# A helical minibinder against a DUF2141 domain

The target is the DUF2141 domain-containing protein from Rhodospirillales bacterium TMPK1.

Target sequence: MKHASPGLLLAAFLWALPPTPFASAADLIIDVTNVRSSRGHVALAVCDPERFGGPDCTLVGASEAREGTTRVIVRNVPPGRWAVEAFHDENDNQQFDTNFLGLPTEGFGFSNDPRLRGKPLFEESAIDVREPRTEITLRLRNSLFE

Starting binder: MEEDREIMKEFEKLEKEMKEIVRKLLKALGVSDETIEEVMGILDLLFFLVRFNVKMRNVFRYLR

The predicted pose of the binder on its target:
Amino acid sequence: MKHASPGLLLAAFLWALPPTPFASAADLIIDVTNVRSSRGHVALAVCDPERFGGPDCTLVGASEAREGTTRVIVRNVPPGRWAVEAFHDENDNQQFDTNFLGLPTEGFGFSNDPRLRGKPLFEESAIDVREPRTEITLRLRNSLFE
Amino acid sequence: MEEDREIMKEFEKLEKEMKEIVRKLLKALGVSDETIEEVMGILDLLFFLVRFNVKMRNVFRYLR
């Protein structure tokens, strides 16, 4: 609901300095909450439906962790439906740490905070990104069944 | 990236085979269909988190 009018989109095409040839690109501001410490980094991936739940996404971001809420900005995001996958790399080893049973030991989360009764689905995690910027909140879980 | 794709294909195979084995075992033990589907959901989540781990390592590669 933060988008400019249709006329502003057309004007933005003439005045925008995006890296793409399209008039449509947005800043995606992700306020990652429930960050348990200021150690390390909060890192995240912004995923289209085909890449959600896979090993790779095309858009990424990170920021030094701030306890409570850490803001991460991903620029030049095409408008549309996206899902965000995030974690708190608290020990800065650039890995998502799990215990010997494969259960997470670091904070992690998904946009729209889907219930984890099975794997999260793209549609459960999806958000709408719109020009010129879209701001969302993403709550980390510090345990698998939180 | 090409090596990651080959590993992920093998992982998908393992995932499918393991889920089939677990489902068959639980059916043989008389576990209700409802409980079997709950276990399958947990397995799906755990396999998803393995891919999530790979994705988060790749995030840091892209930020360099």

Every structure here is computed, and every effect comes from comparing predicted interfaces rather than from measurement.

## The aromatic face of the second helix

F52Q+L63T is predicted to weaken binding sharply relative to the starting design, which remains the template for further mutations. The binder's Phe52 lies against target Glu85, Phe87, Phe96, Phe108 and Phe110, a largely aromatic patch that polar Gln52 only grazes. Thr63 keeps the contacts of Leu63, so the lost ring is the likelier cause.

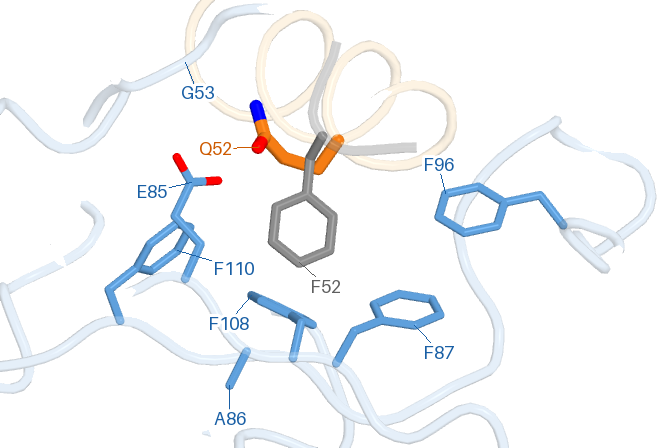
F52Q beside target Phe87, Phe96, Phe108 and Phe110, with the old side chain in gray, the new one in orange and target residues in blue. Here and below, any dashes link polar atoms that lie close in one sampled model; the discussion ignores those that don't recur across predictions.

I42Q+F48W+F60Y scores below the template. Binder position 42 has no lasting target contact either way, and Trp48 meets the same target residues as Phe48, including Phe110, Lys119 and Pro120. Tyr60 adds a hydrogen bond to target Asp89. These contacts do not explain the decline.

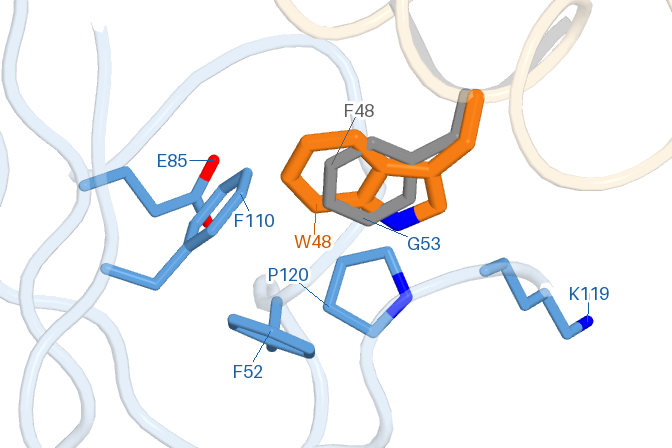
F48W with target Phe52, Phe110, Lys119 and Pro120.

N53K+F60Y is predicted to strengthen binding and becomes the template. The binder's Lys53 keeps the hydrogen bond that Asn53 makes to the backbone of target Phe96. Tyr60 retains the ring's contacts with target Ala43, Phe87 and Gln94, while its hydroxyl again bonds to Asp89. That bond plausibly helps, though neither mutation is tried alone.

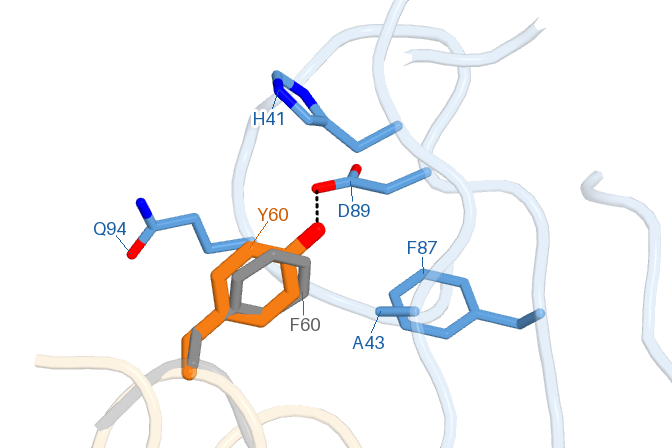
F60Y with target Ala43, Phe87, Asp89 and Gln94.

## The C-terminal stretch and its neighbours

K53M+K55R+L63I scores far below the template. On the binder, Met53 loses the hydrogen bond to the target's Phe96 backbone, and Ile63 shifts from target Val60 and Gly61 to Ala62. Arg55 preserves the salt bridge from Lys55 to target Glu85 but leaves Ala45 and Asp56. Retaining the charge pair evidently does not suffice.

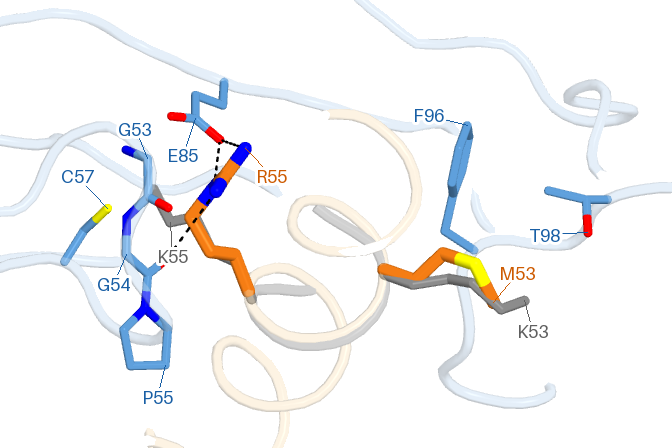
K55R and K53M with target Pro55, Glu85 and Phe96.

Y62L+L63M leaves predicted binding about the same, and the template stands. The binder's Leu62 gives up the tyrosine's hydrogen bond to target Asp56 but still touches Val60, while Met63 rests on target Gly61 and Ala62. This end of the helix seems tolerant.

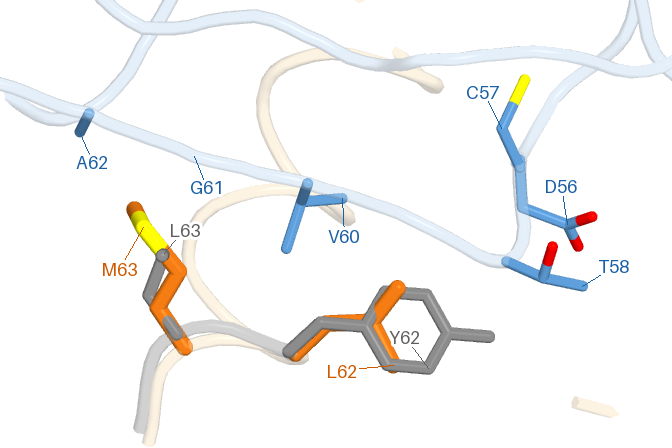
L63M and Y62L with target Asp56, Val60, Gly61 and Ala62.

F48Q+V59T+Y62F is predicted to diminish binding. Of the target surface covered by the binder's Phe48, Gln48 retains only Pro120. Thr59 loses target Leu44 and Ala45, and Phe62 touches Asp56 without a hydrogen bond. Replacing two nonpolar side chains with polar ones probably costs useful packing.

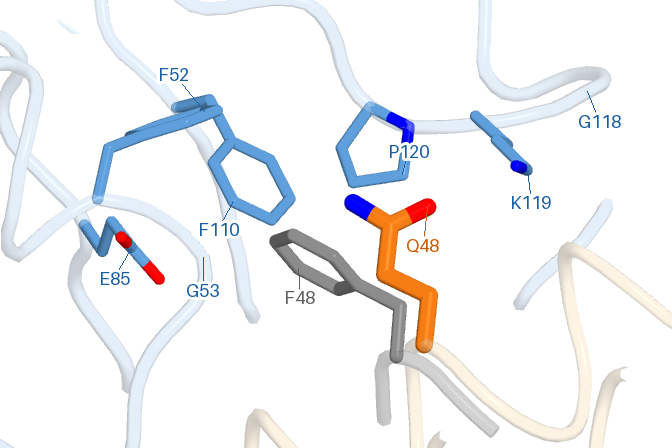
F48Q with target Phe52, Phe110, Lys119 and Pro120.

With F52L+Y60A, predicted binding weakens greatly. The binder's Leu52 is hydrophobic but no longer reaches target Phe87 or Phe108. Ala60 touches only target Gln94, forfeiting both the ring's packing and the Asp89 bond. Both sites appear to need bulk, although their contributions cannot be separated.

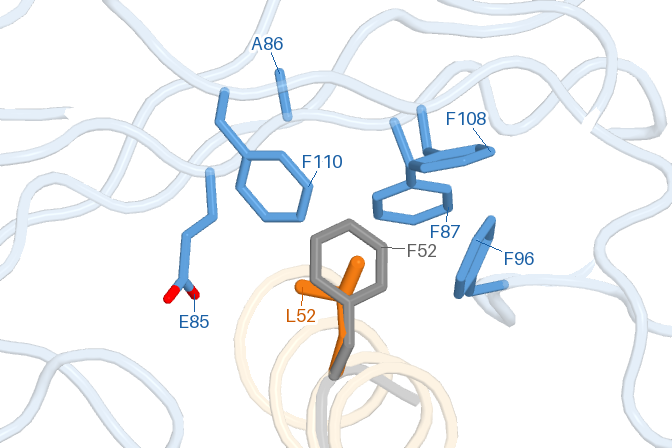
F52L with target Phe87, Phe96, Phe108 and Phe110.

K53Q+K55L+Y60R scores well below the template. The binder's Gln53 trades its bond to the target's Phe96 backbone for one to Thr98, and Leu55 loses the salt bridge to target Glu85. Arg60 might be expected to pair with target Asp89, yet it touches only Gln94, leaving the tyrosine's site largely vacant.

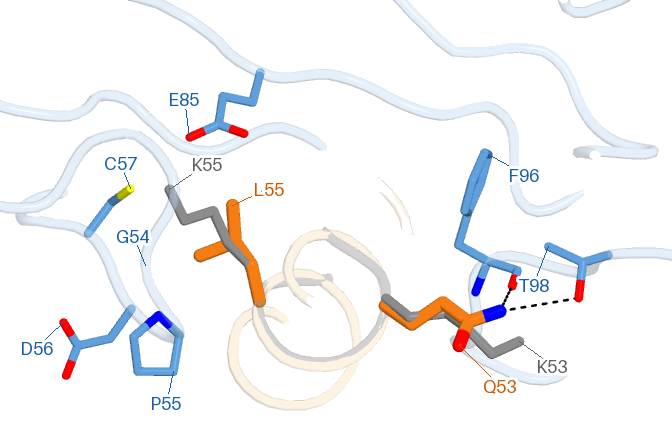
K55L and K53Q with target Glu85, Phe96 and Thr98.

R51S+K55L scores level with the template and is not adopted. The binder's Ser51 hydrogen-bonds to the backbone of target Gly53 and Gly54, where Arg51 merely touches Gly54. Leu55 keeps much of the lysine's packing without its salt bridge. Unless serine compensates, the bridge is dispensable, which points to positions 53 and 60 for the preceding loss.

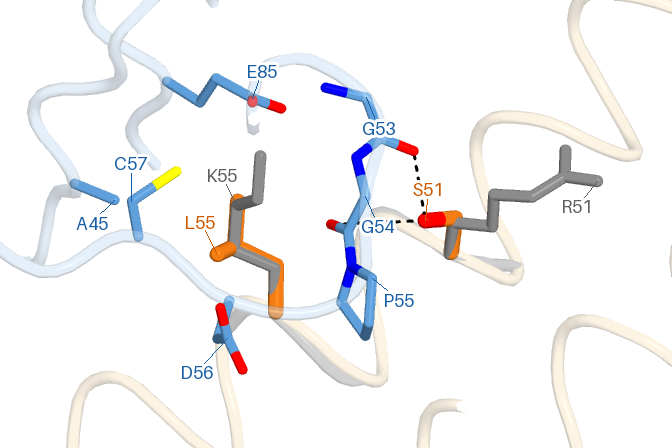
K55L and R51S with target Gly53, Gly54, Pro55 and Glu85.

K55I+Y62S makes little difference to predicted binding, so the template is unchanged. The binder's Ile55 lies on target Gly53, Gly54 and Glu85, and Ser62 touches only target Val60. Again, neither the salt bridge nor the tyrosine's bond to target Asp56 looks essential, perhaps because water competes well for such polar partners.

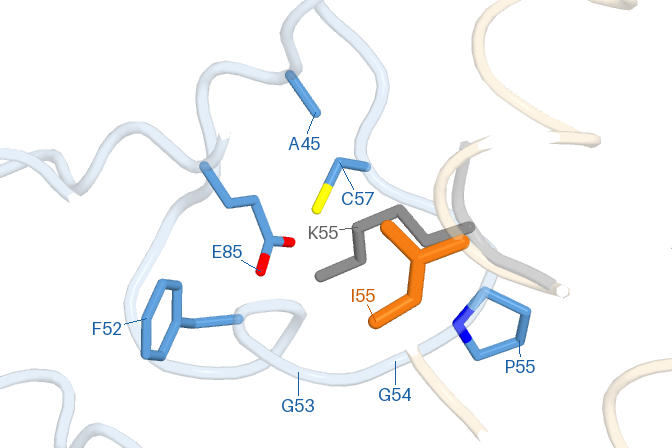
K55I with target Gly53, Gly54 and Glu85.

## The middle of the second helix

L45K+F48L+R57Q is predicted to weaken binding. The binder's Lys45 keeps target Leu144 but loses Gly118 and Lys119, whose charge may repel it. Leu48 touches target Leu116 and Pro120, without the ring's reach to Phe52 and Phe110. Gln57 picks up target Gln95, apparently too little to compensate.

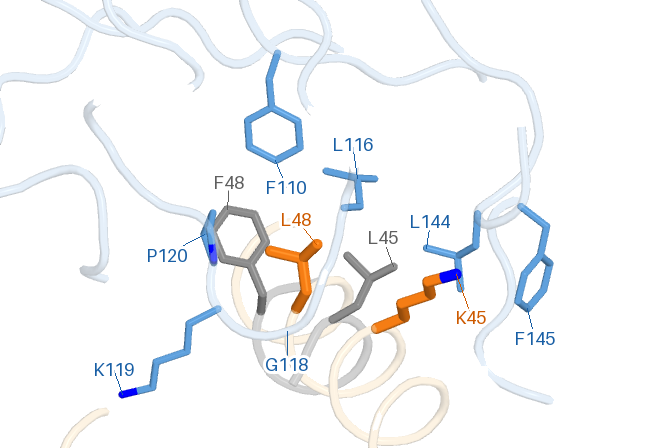
F48L and L45K with target Phe110, Lys119, Pro120 and Leu144.

L46N+F48L also scores below the template. The binder's Leu46 only brushes target Gly102 and Leu103, so Asn46 has little contact to lose. Leu48 is left with target Pro120 alone. As the mutation shared with the previous variant, F48L is the likelier liability.

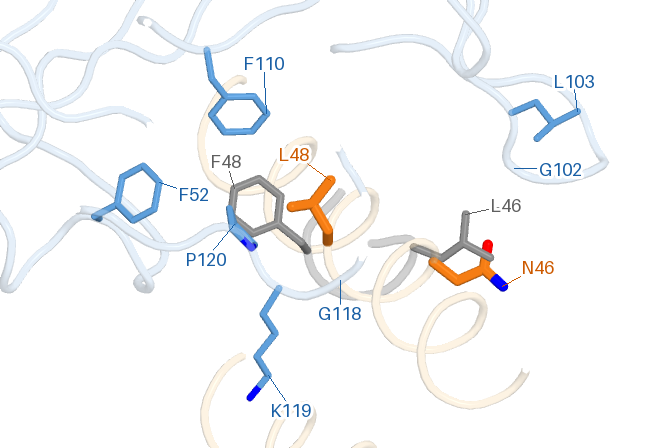
F48L and L46N with target Leu103, Phe110 and Pro120.

L49F+R51K+K55I is predicted to boost binding, and this variant becomes the template. The binder's Phe49 keeps the leucine's contacts with target Pro104 and Phe108 and extends to Phe96 and Leu144. Lys51 sits near the like charge of target Lys119, and Ile55 rests on target Gly53 and Gly54. Fuller coverage of the hydrophobic patch by Phe49 is a plausible explanation, but no variant isolates it.

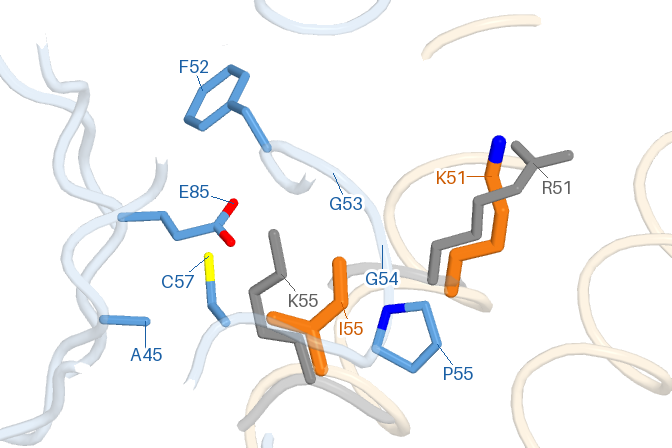
K55I and R51K with target Gly53, Gly54 and Glu85.

L46Y+K53R+Y62I scores below this new template. The binder's Tyr46 gains a hydrogen bond to the backbone of target Leu101, while Ile62 loses target Cys57. Arg53 keeps the bond that Lys53 now makes to target Thr98 but drops the one to the Phe96 backbone. The new bond does not appear to offset whatever is lost.

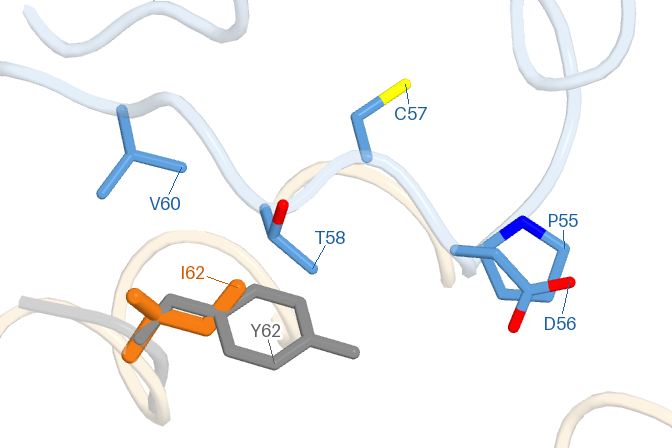
Y62I with target Cys57, Thr58 and Val60.

## The first helix and the flanks of the aromatic patch

M8I+L29E is predicted to diminish binding severely. In the binder's first helix, Ile8 keeps target Pro55 but loses the methionine's contact with Gly54. Position 29 has no stable target contact, so the interface changes seem too small for the effect. A charged Glu29 might disturb packing between the binder's helices.

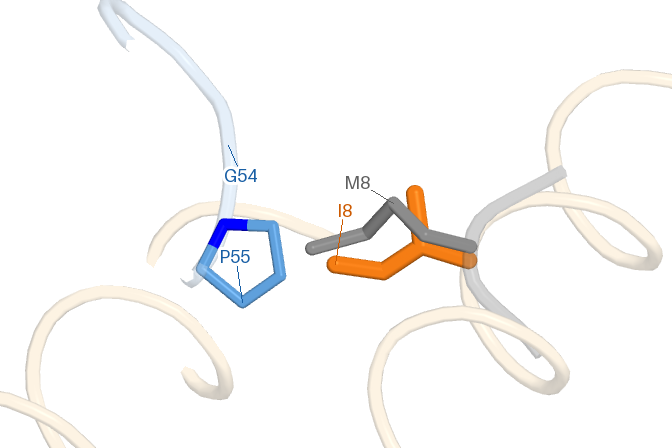
M8I with target Gly54 and Pro55.

F49M+F52V+N58I falls far below the template. The binder's Met49 loses target Phe96, while Val52 retains only that residue. Ile58 cannot make the side-chain hydrogen bond from Asn58 to the backbone of target Pro55. Removing both rings probably leaves the aromatic patch poorly covered.

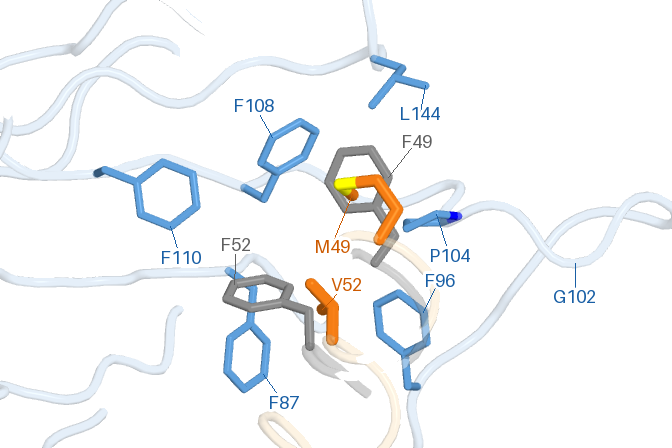
F49M and F52V with target Phe96, Pro104, Phe108 and Phe110.

For L45H+K53R, the prediction is much weaker binding. The binder's His45 adds hydrogen bonds to the backbone of target Leu116 and Gly118. Arg53 keeps the lysine's bonds and adds one to target Gln95. The binder's Asp44 does lose its backbone bond to target Lys119, but the contacts hardly account for so large a decline.

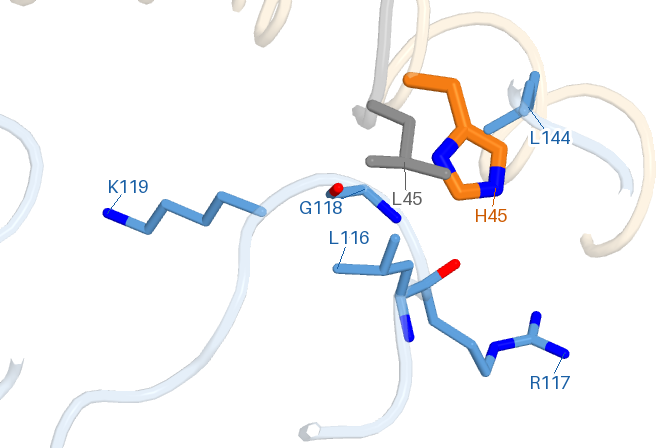
L45H with target Leu116, Arg117, Gly118 and Leu144.

M1N+M8I+I42F scores below the template. The binder's Asn1 and Phe42 only skim the target, like the residues they replace. Ile8 again loses target Gly54, and the binder's Asp44 again parts from target Lys119. The recurring pattern suggests that long, flexible methionine suits position 8 better than branched isoleucine.

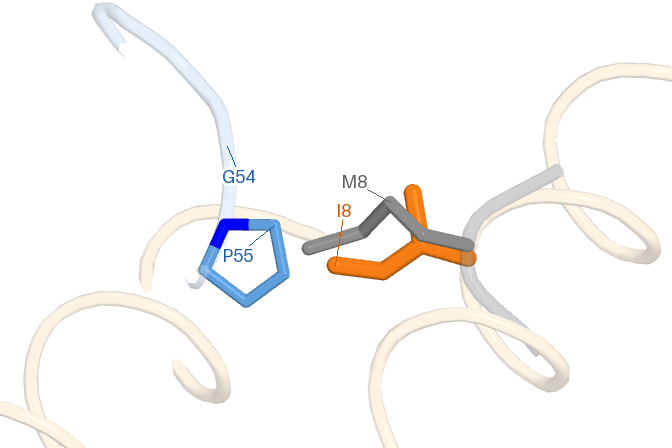
M8I with target Gly54 and Pro55.

F49Y+N58Q+Y60H is predicted to weaken binding drastically. The binder cannot be placed reliably on the target, so its new contacts are unknown. Tyr49 would bring a hydroxyl to a nonpolar site, while Gln58 and His60 could disrupt the bonds to target Pro55 and Asp89, but these are conjectures.

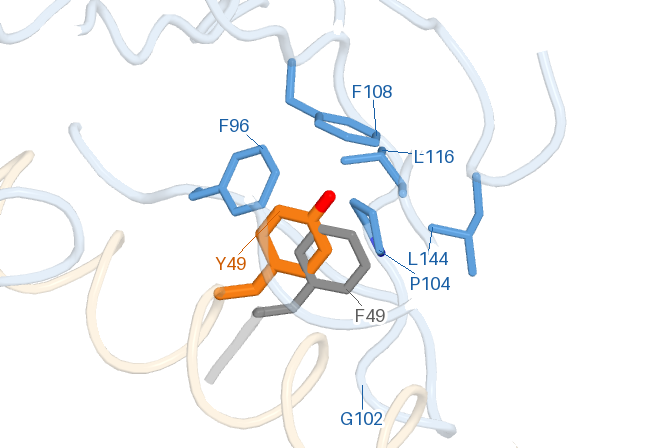
F49Y with target Phe96, Pro104, Phe108 and Leu144.

## The interface as a whole

The best design carries L49F+R51K+N53K+K55I+F60Y. It scores above the starting binder, and its interface is predicted with confidence.

Final binder: MEEDREIMKEFEKLEKEMKEIVRKLLKALGVSDETIEEVMGILDLLFFFVKFKVIMRNVYRYLR

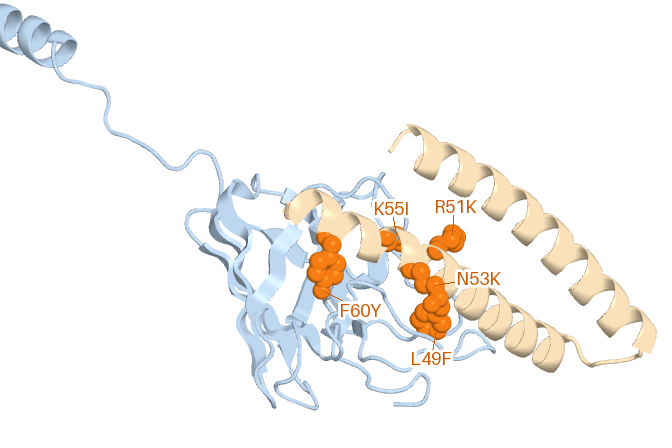
The whole final complex, with the target in pale blue, the binder in pale orange and side chains that differ from the start as orange spheres.

The predictions favor an aromatic face on the binder's second helix. Phe48 covers target Phe110 and Pro120, Phe49 spans Phe96, Pro104, Phe108 and Leu144, and Phe52 lies on Phe96 and Phe110. The binder's Tyr60 combines packing against target Phe87 with a hydrogen bond to Asp89. Around these rings, the favored binder residues are Lys53, bonded to target Phe96 and Thr98, Asn58, bonded to the Pro55 backbone, and nonpolar Met8, Leu45 and Val59. Binder positions 51, 55, 62 and 63 accept some variation, and a salt bridge to target Glu85 appears optional.

Because the mutations come in groups, these preferences remain inferences. The predictions argue against smaller or more polar replacements for the four rings, tryptophan at 48, polar residues at 45 and a charge at 29. They give no reason to trade nonpolar packing for extra hydrogen bonds.